# Swapping side chains in a minibinder against a Streptomyces anti-sigma factor antagonist

The target was an anti-sigma factor antagonist from Streptomyces, or possibly one domain of it.

Target sequence: MTIHQPQPATPGPLPVNAPHGDFDEDTLPPLEIRIREAVNTHGGLILDAGNITFGDSTFLHLLLATHQQADLRIAAPSPAVTRLISIVGADQVLSIHPTVEAALHG

Starting minibinder: MSPGDAREIRAAIAIFARAEREGGAPLSPEEEAQVSRTHDRYVDRVPVLFQQMIKQIFERAKGMTGLEKIIFIKLVIELILYFLA

All structures and binding effects described here came from computational prediction rather than measurement.

## Round 1: P47N, M53I and Y82I

When P47N, M53I and Y82I entered the starting design, predicted binding fell sharply. The binder's loop residue Pro47 had touched target Gln68, its Met53 (helix 3) had covered target Leu64, Gly89 and Ala90, and its Tyr82 (helix 4) had met target Ser57, Thr58 and His61. The variant could not be placed reliably, and no single swap could be blamed. The start remained the parent sequence, the best design so far.

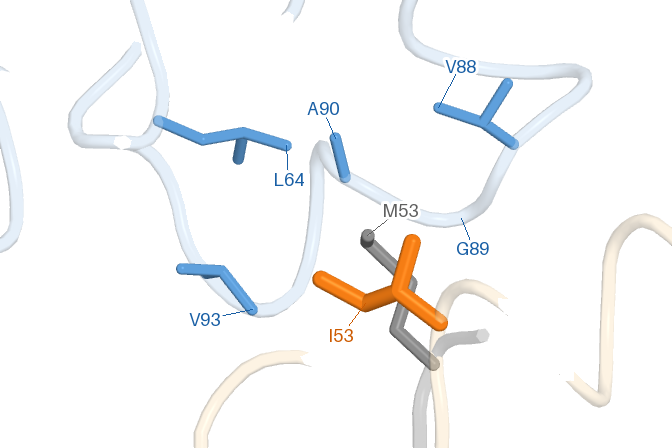
M53I beside target Leu64, Val88, Gly89, Ala90 and Val93, with the old side chain gray, the new one orange and target residues blue. Here and below, any dashes link polar atoms that lie close in one sampled model; the description keeps to bonds found in a majority of the models.

## Round 2: E78I

What E78I did was greatly reduce predicted binding. On binder helix 4, Glu78 had rested against target Ser57 and hydrogen-bonded to it. Isoleucine's side chain cannot make that bond, which may be why no dependable complex emerged. The swap was dropped.

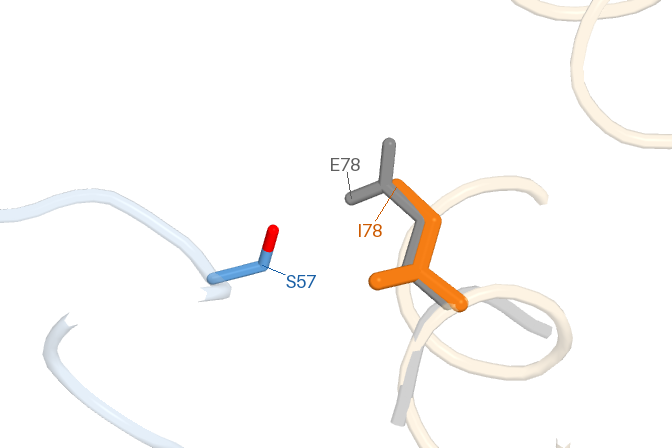
E78I near target Ser57, with the variant laid onto the earlier design's pose.

## Round 3: F72N

For F72N, the computed verdict was a badly impaired binder. Phe72, on binder helix 4, had leaned on target Ile87, whereas the variant had no convincing position on the target. Asparagine's polar amide probably made a poor partner for that hydrophobic side chain. The parent sequence stayed.

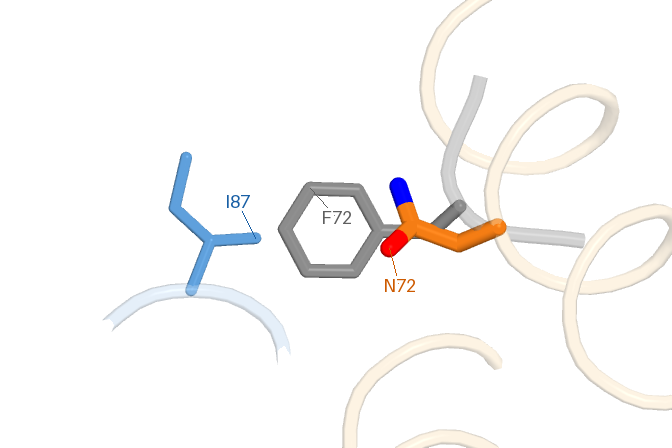
F72N beside target Ile87.

## Round 4: Y82H

The binder bearing Y82H fell far short of the parent sequence in predicted binding and was discarded. Histidine's smaller ring may have replaced tyrosine poorly against target Ser57, Thr58 and His61, but the modelled complex was too uncertain to establish a cause.

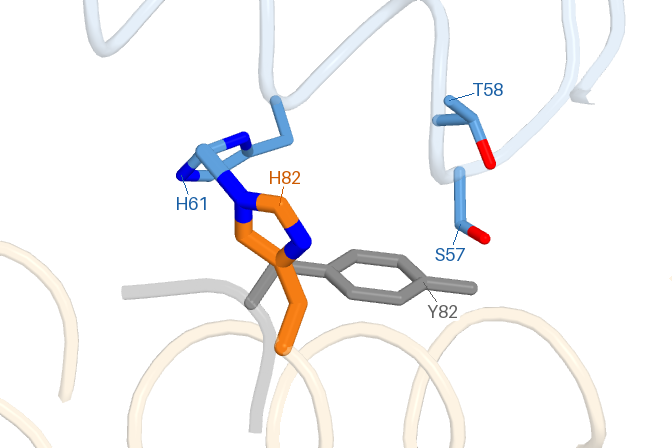
Y82H with target Ser57, Thr58 and His61.

## Round 5: I57A

With I57A, recognition of the target was expected to improve greatly. Both isoleucine and alanine touched target Val88 from binder helix 3, but new contacts appeared on helix 4. Binder Phe72 reached target Val88, binder Leu79 met target Leu64, and binder Tyr82 hydrogen-bonded to target Ser57. Trimming the side chain to a methyl group plausibly let the neighbouring helix settle closer. I57A joined the parent sequence.

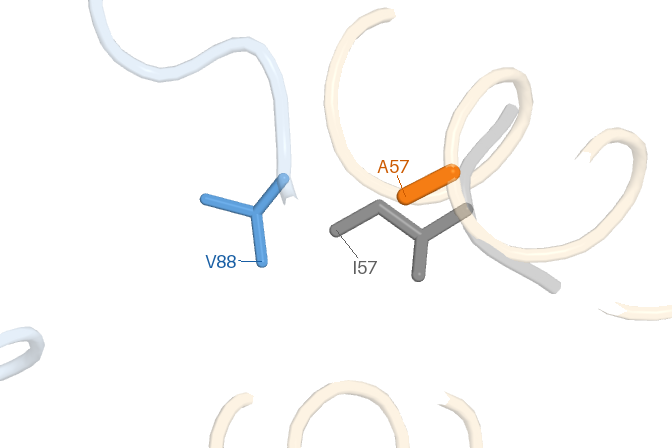
I57A facing target Val88.

## Round 6: F72T

When F72T was introduced, predicted binding improved, and the swap was kept. Binder Thr72 still touched target Ile87 but gave up the ring's contact with target Val88. Meanwhile, binder Met53 and Leu79 gained that valine, and binder Leu75 reached target Ile87. Less bulk may again have eased the fit. Unlike asparagine, threonine offers a methyl group for hydrophobic contact, although the two were tried in different parent sequences.

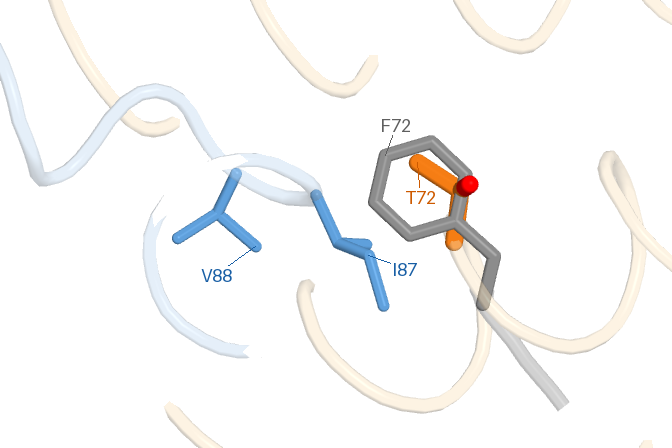
F72T beside target Ile87 and Val88.

## Round 7: L81Y

What L81Y did was leave predicted binding about where it was. Although on binder helix 4, neither side chain made lasting contact with the target. The hydrogen bond from binder Tyr82 to target Ser57 disappeared without evident cost, suggesting it was dispensable. The binder kept Leu81.

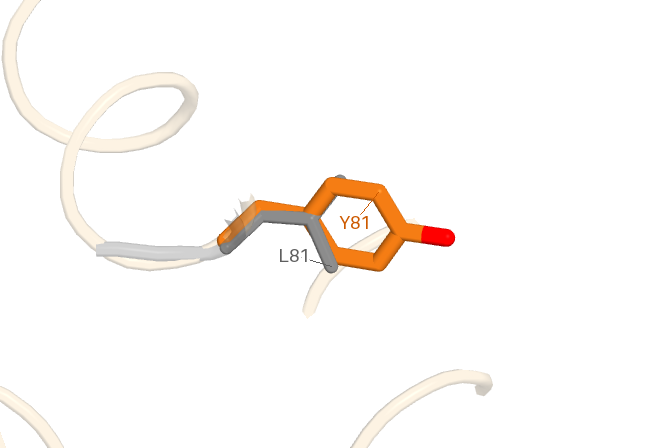
L81Y, with no target residue near enough to draw.

## Round 8: M53L, L75M and L79A

The verdict on M53L, L75M and L79A together was much weaker predicted binding. All three original binder residues had touched target Val88, and both leucines had also met target Leu60. Shortening binder Leu79 could have left a hollow in this hydrophobic cluster, but the swaps came together and yielded no trustworthy complex. The set was rejected.

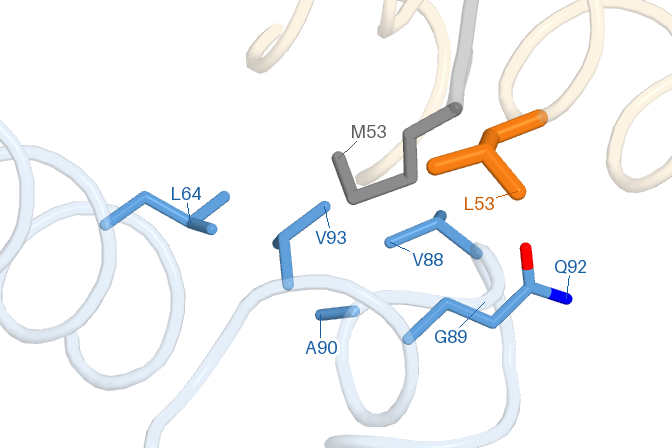
M53L among target Leu64, Val88, Gly89, Ala90, Gln92 and Val93.

## Round 9: A57L

The binder carrying A57L was predicted to underperform the parent sequence by a wide margin. Leucine still touched target Val88, but binder Thr72 and Leu75 lost target Ile87, and binder Leu79 lost target Leu64. Like isoleucine before it, leucine seemed to act as a wedge, keeping its own contact while holding other residues away. The binder retained Ala57.

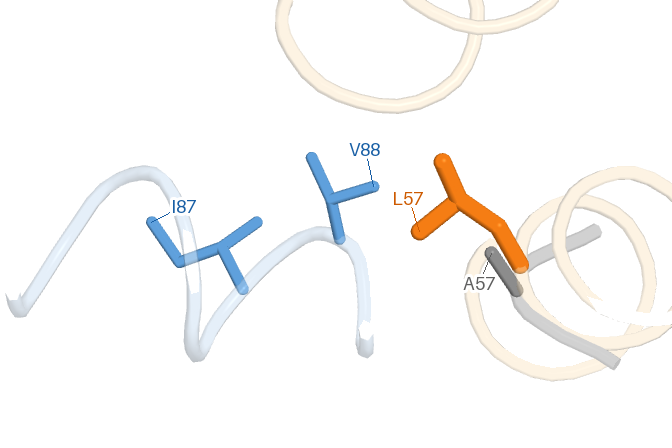
A57L next to target Ile87 and Val88.

## Round 10: T65E

With T65E, recognition was expected to continue essentially unaltered. Neither threonine nor glutamate steadily engaged the target from this binder loop, so the added charge presumably faced solvent. The swap was not kept.

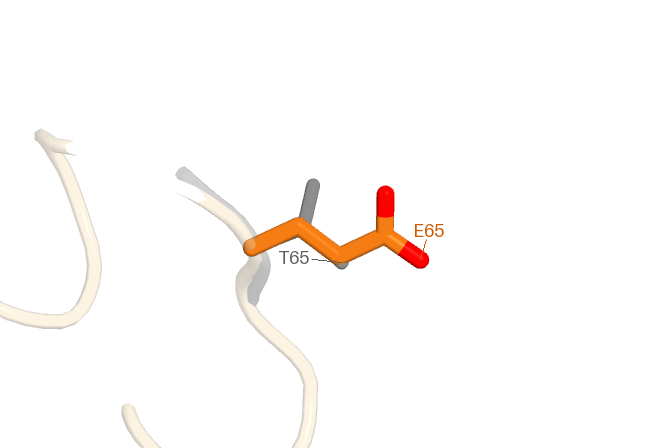
T65E, with no target residue within drawing range.

## Round 11: F50L

When F50L was made, predicted binding held steady. Phe50, on binder helix 3, had touched target Leu64, Gln68 and Val93, and leucine kept the first two. Binder Gln56 lost a hydrogen bond to target Gln92, while binder Leu49 gained target Gln68 and binder Phe83 gained target Ala65. These changes may have balanced out. The parent sequence stood.

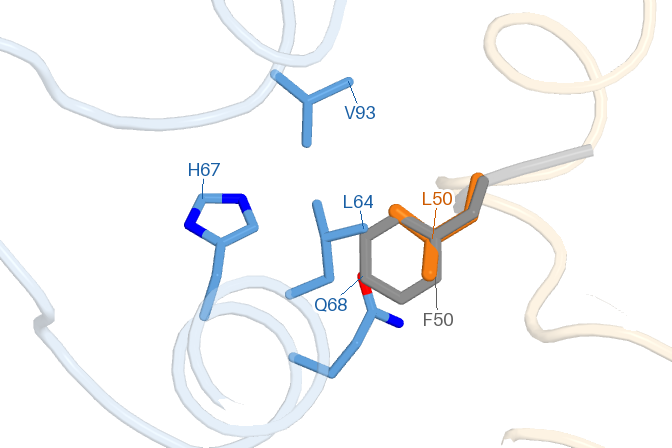
F50L near target Leu64, His67, Gln68 and Val93.

## Round 12: M53L

What M53L did alone was leave modelled binding much as before, and it was not adopted. Leucine kept target Val88, Gly89 and Ala90 and traded target Leu64 for Val93, while binder Gln56 lost its bond to target Gln92. Either hydrophobic side chain apparently served, so the decline in round 8 probably arose from the other swaps or the combination.

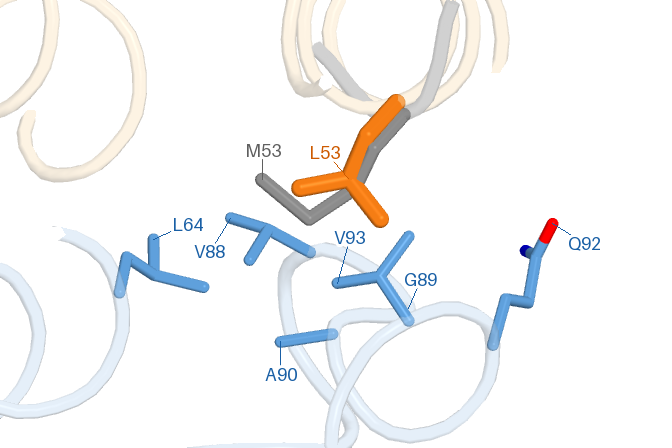
M53L with target Leu64, Val88, Gly89, Ala90, Gln92 and Val93.

## Round 13: Y82D

For Y82D, the computed verdict was a roughly equivalent binder. Aspartate preserved the hydrogen bond to target Ser57 and contact with target Thr58 and His61, although binder Glu78 lost its own bond to that serine and binder Leu79 lost target Val88. A ring therefore seemed unnecessary here. The contacts did not explain why histidine had fared so much worse, though it had been tried in an earlier parent sequence. The binder kept Tyr82.

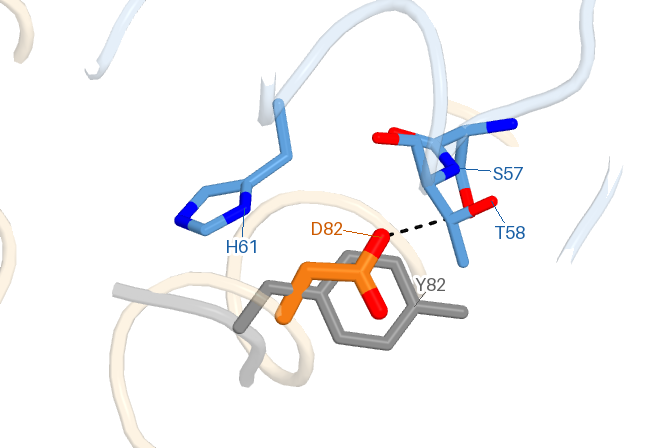
Y82D beside target Ser57, Thr58 and His61.

## Round 14: F50M, M53Y and Q56Y

The binder bearing F50M, M53Y and Q56Y trailed the parent sequence badly in predicted binding and was set aside. Binder Phe50 and Met53 had shared target Leu64, and binder Gln56 had bonded to target Gln92. Two new tyrosines may have crowded this face of helix 3, but no reliable binding geometry emerged, and the individual effects remained unresolved.

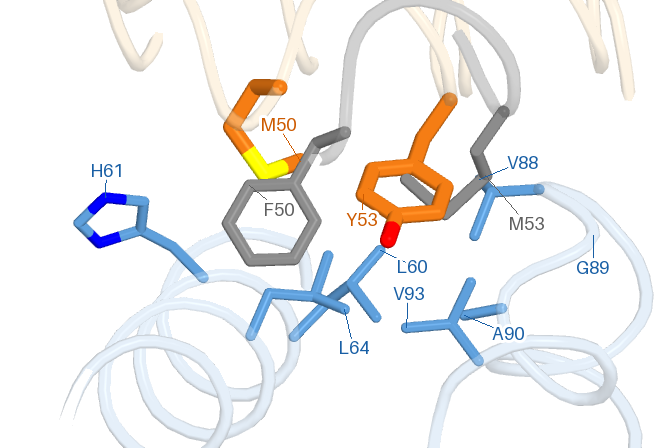
M53Y and F50M amid target residues including Leu60, Leu64, Val88 and Val93.

## Round 15: F16L, I54L and L75M

With F16L, I54L and L75M, recognition was expected to improve, and all three entered the parent sequence. Binder positions 16 (helix 1) and 54 (helix 3) had no persistent target contact before or after. Binder Met75 retained leucine's contacts with target Ser57, Leu60, Ile87 and Val88 and added target Leu84, while binder Phe83 gained target Ala65. Methionine's longer, flexible chain offered a plausible explanation, but the other swaps could have helped by adjusting the binder's fold.

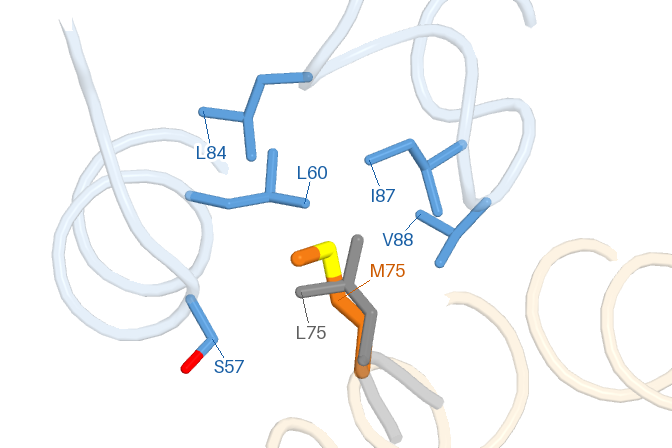
L75M among target Ser57, Leu60, Leu84, Ile87 and Val88.

## Round 16: A57P, L79Y and Y82F

When A57P, L79Y and Y82F were introduced, predicted binding declined steeply, leaving the binder's placement uncertain. Proline could have distorted helix 3 opposite target Val88. Tyrosine might have overfilled leucine's space among target Leu60, His61, Leu64 and Val88, and phenylalanine lacked a hydroxyl for bonding to target Ser57. None was tested alone, and none was kept.

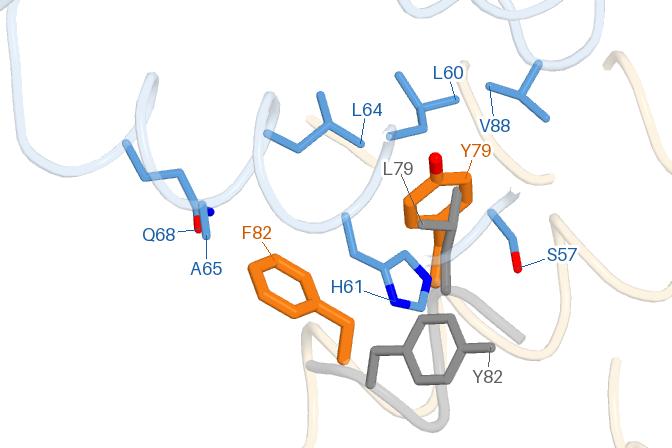
L79Y and Y82F near target residues including Ser57, Leu60, His61 and Leu64.

## Round 17: M75V

What M75V did was leave predicted binding about the same. Valine held target Ile87 and Val88 but no longer reached target Ser57, Leu60 or Leu84, and binder Gln56 lost its bond to target Gln92. This tolerance cautioned against crediting methionine's reach for round 15. The parent sequence was unchanged.

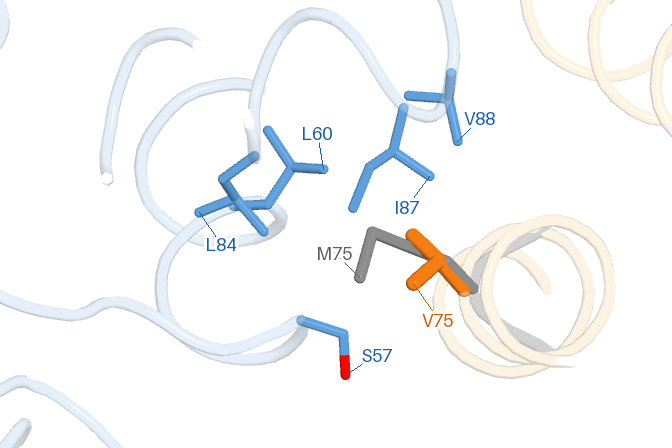
M75V with target Ser57, Leu60, Leu84, Ile87 and Val88.

## What the predictions favored

The best design came from round 15. It carried F16L, I54L, I57A, F72T and L75M, and was predicted to bind far better than the start, with a confidently modelled interface.

Final sequence: MSPGDAREIRAAIAILARAEREGGAPLSPEEEAQVSRTHDRYVDRVPVLFQQMLKQAFERAKGMTGLEKIITIKMVIELILYFLA

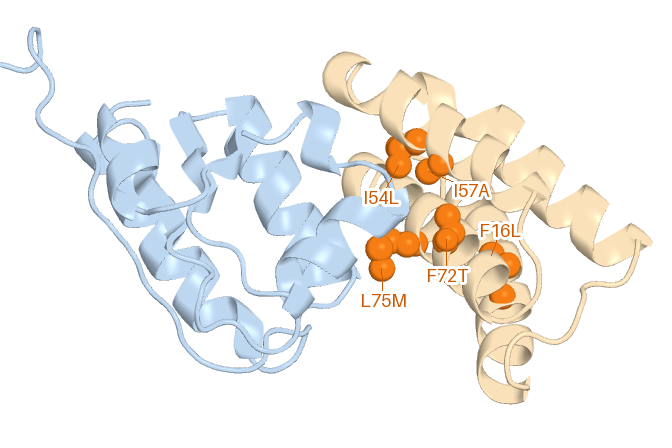
The final complex, with the target pale blue, the binder pale orange and side chains that differ from the start as orange spheres.

The predictions favored a close hydrophobic fit of binder helices 3 and 4 against target Leu60, Leu64, Ile87 and Val88. Binder Phe50, Met53, Met75, Leu79 and Phe83 supplied most of that surface, with leucine tolerated at 50 or 53 and valine at 75. The clearest gains came from smaller side chains: alanine at binder position 57, facing target Val88, and threonine at binder position 72, facing target Ile87.

At the polar edge, the models favored binder Glu78 beside target Ser57, with tyrosine or aspartate at binder position 82 bonding to the same serine. The bond from binder Gln56 to target Gln92 appeared dispensable, and the swaps at binder positions 65 and 81 mattered little.

The binder residues to avoid, judging from single swaps, were isoleucine or leucine at 57 and, at least in the starting design, asparagine at 72, isoleucine at 78 and histidine at 82. Above all, the predictions favored leaving room for target Val88, apparently so that the surrounding binder residues could close around it.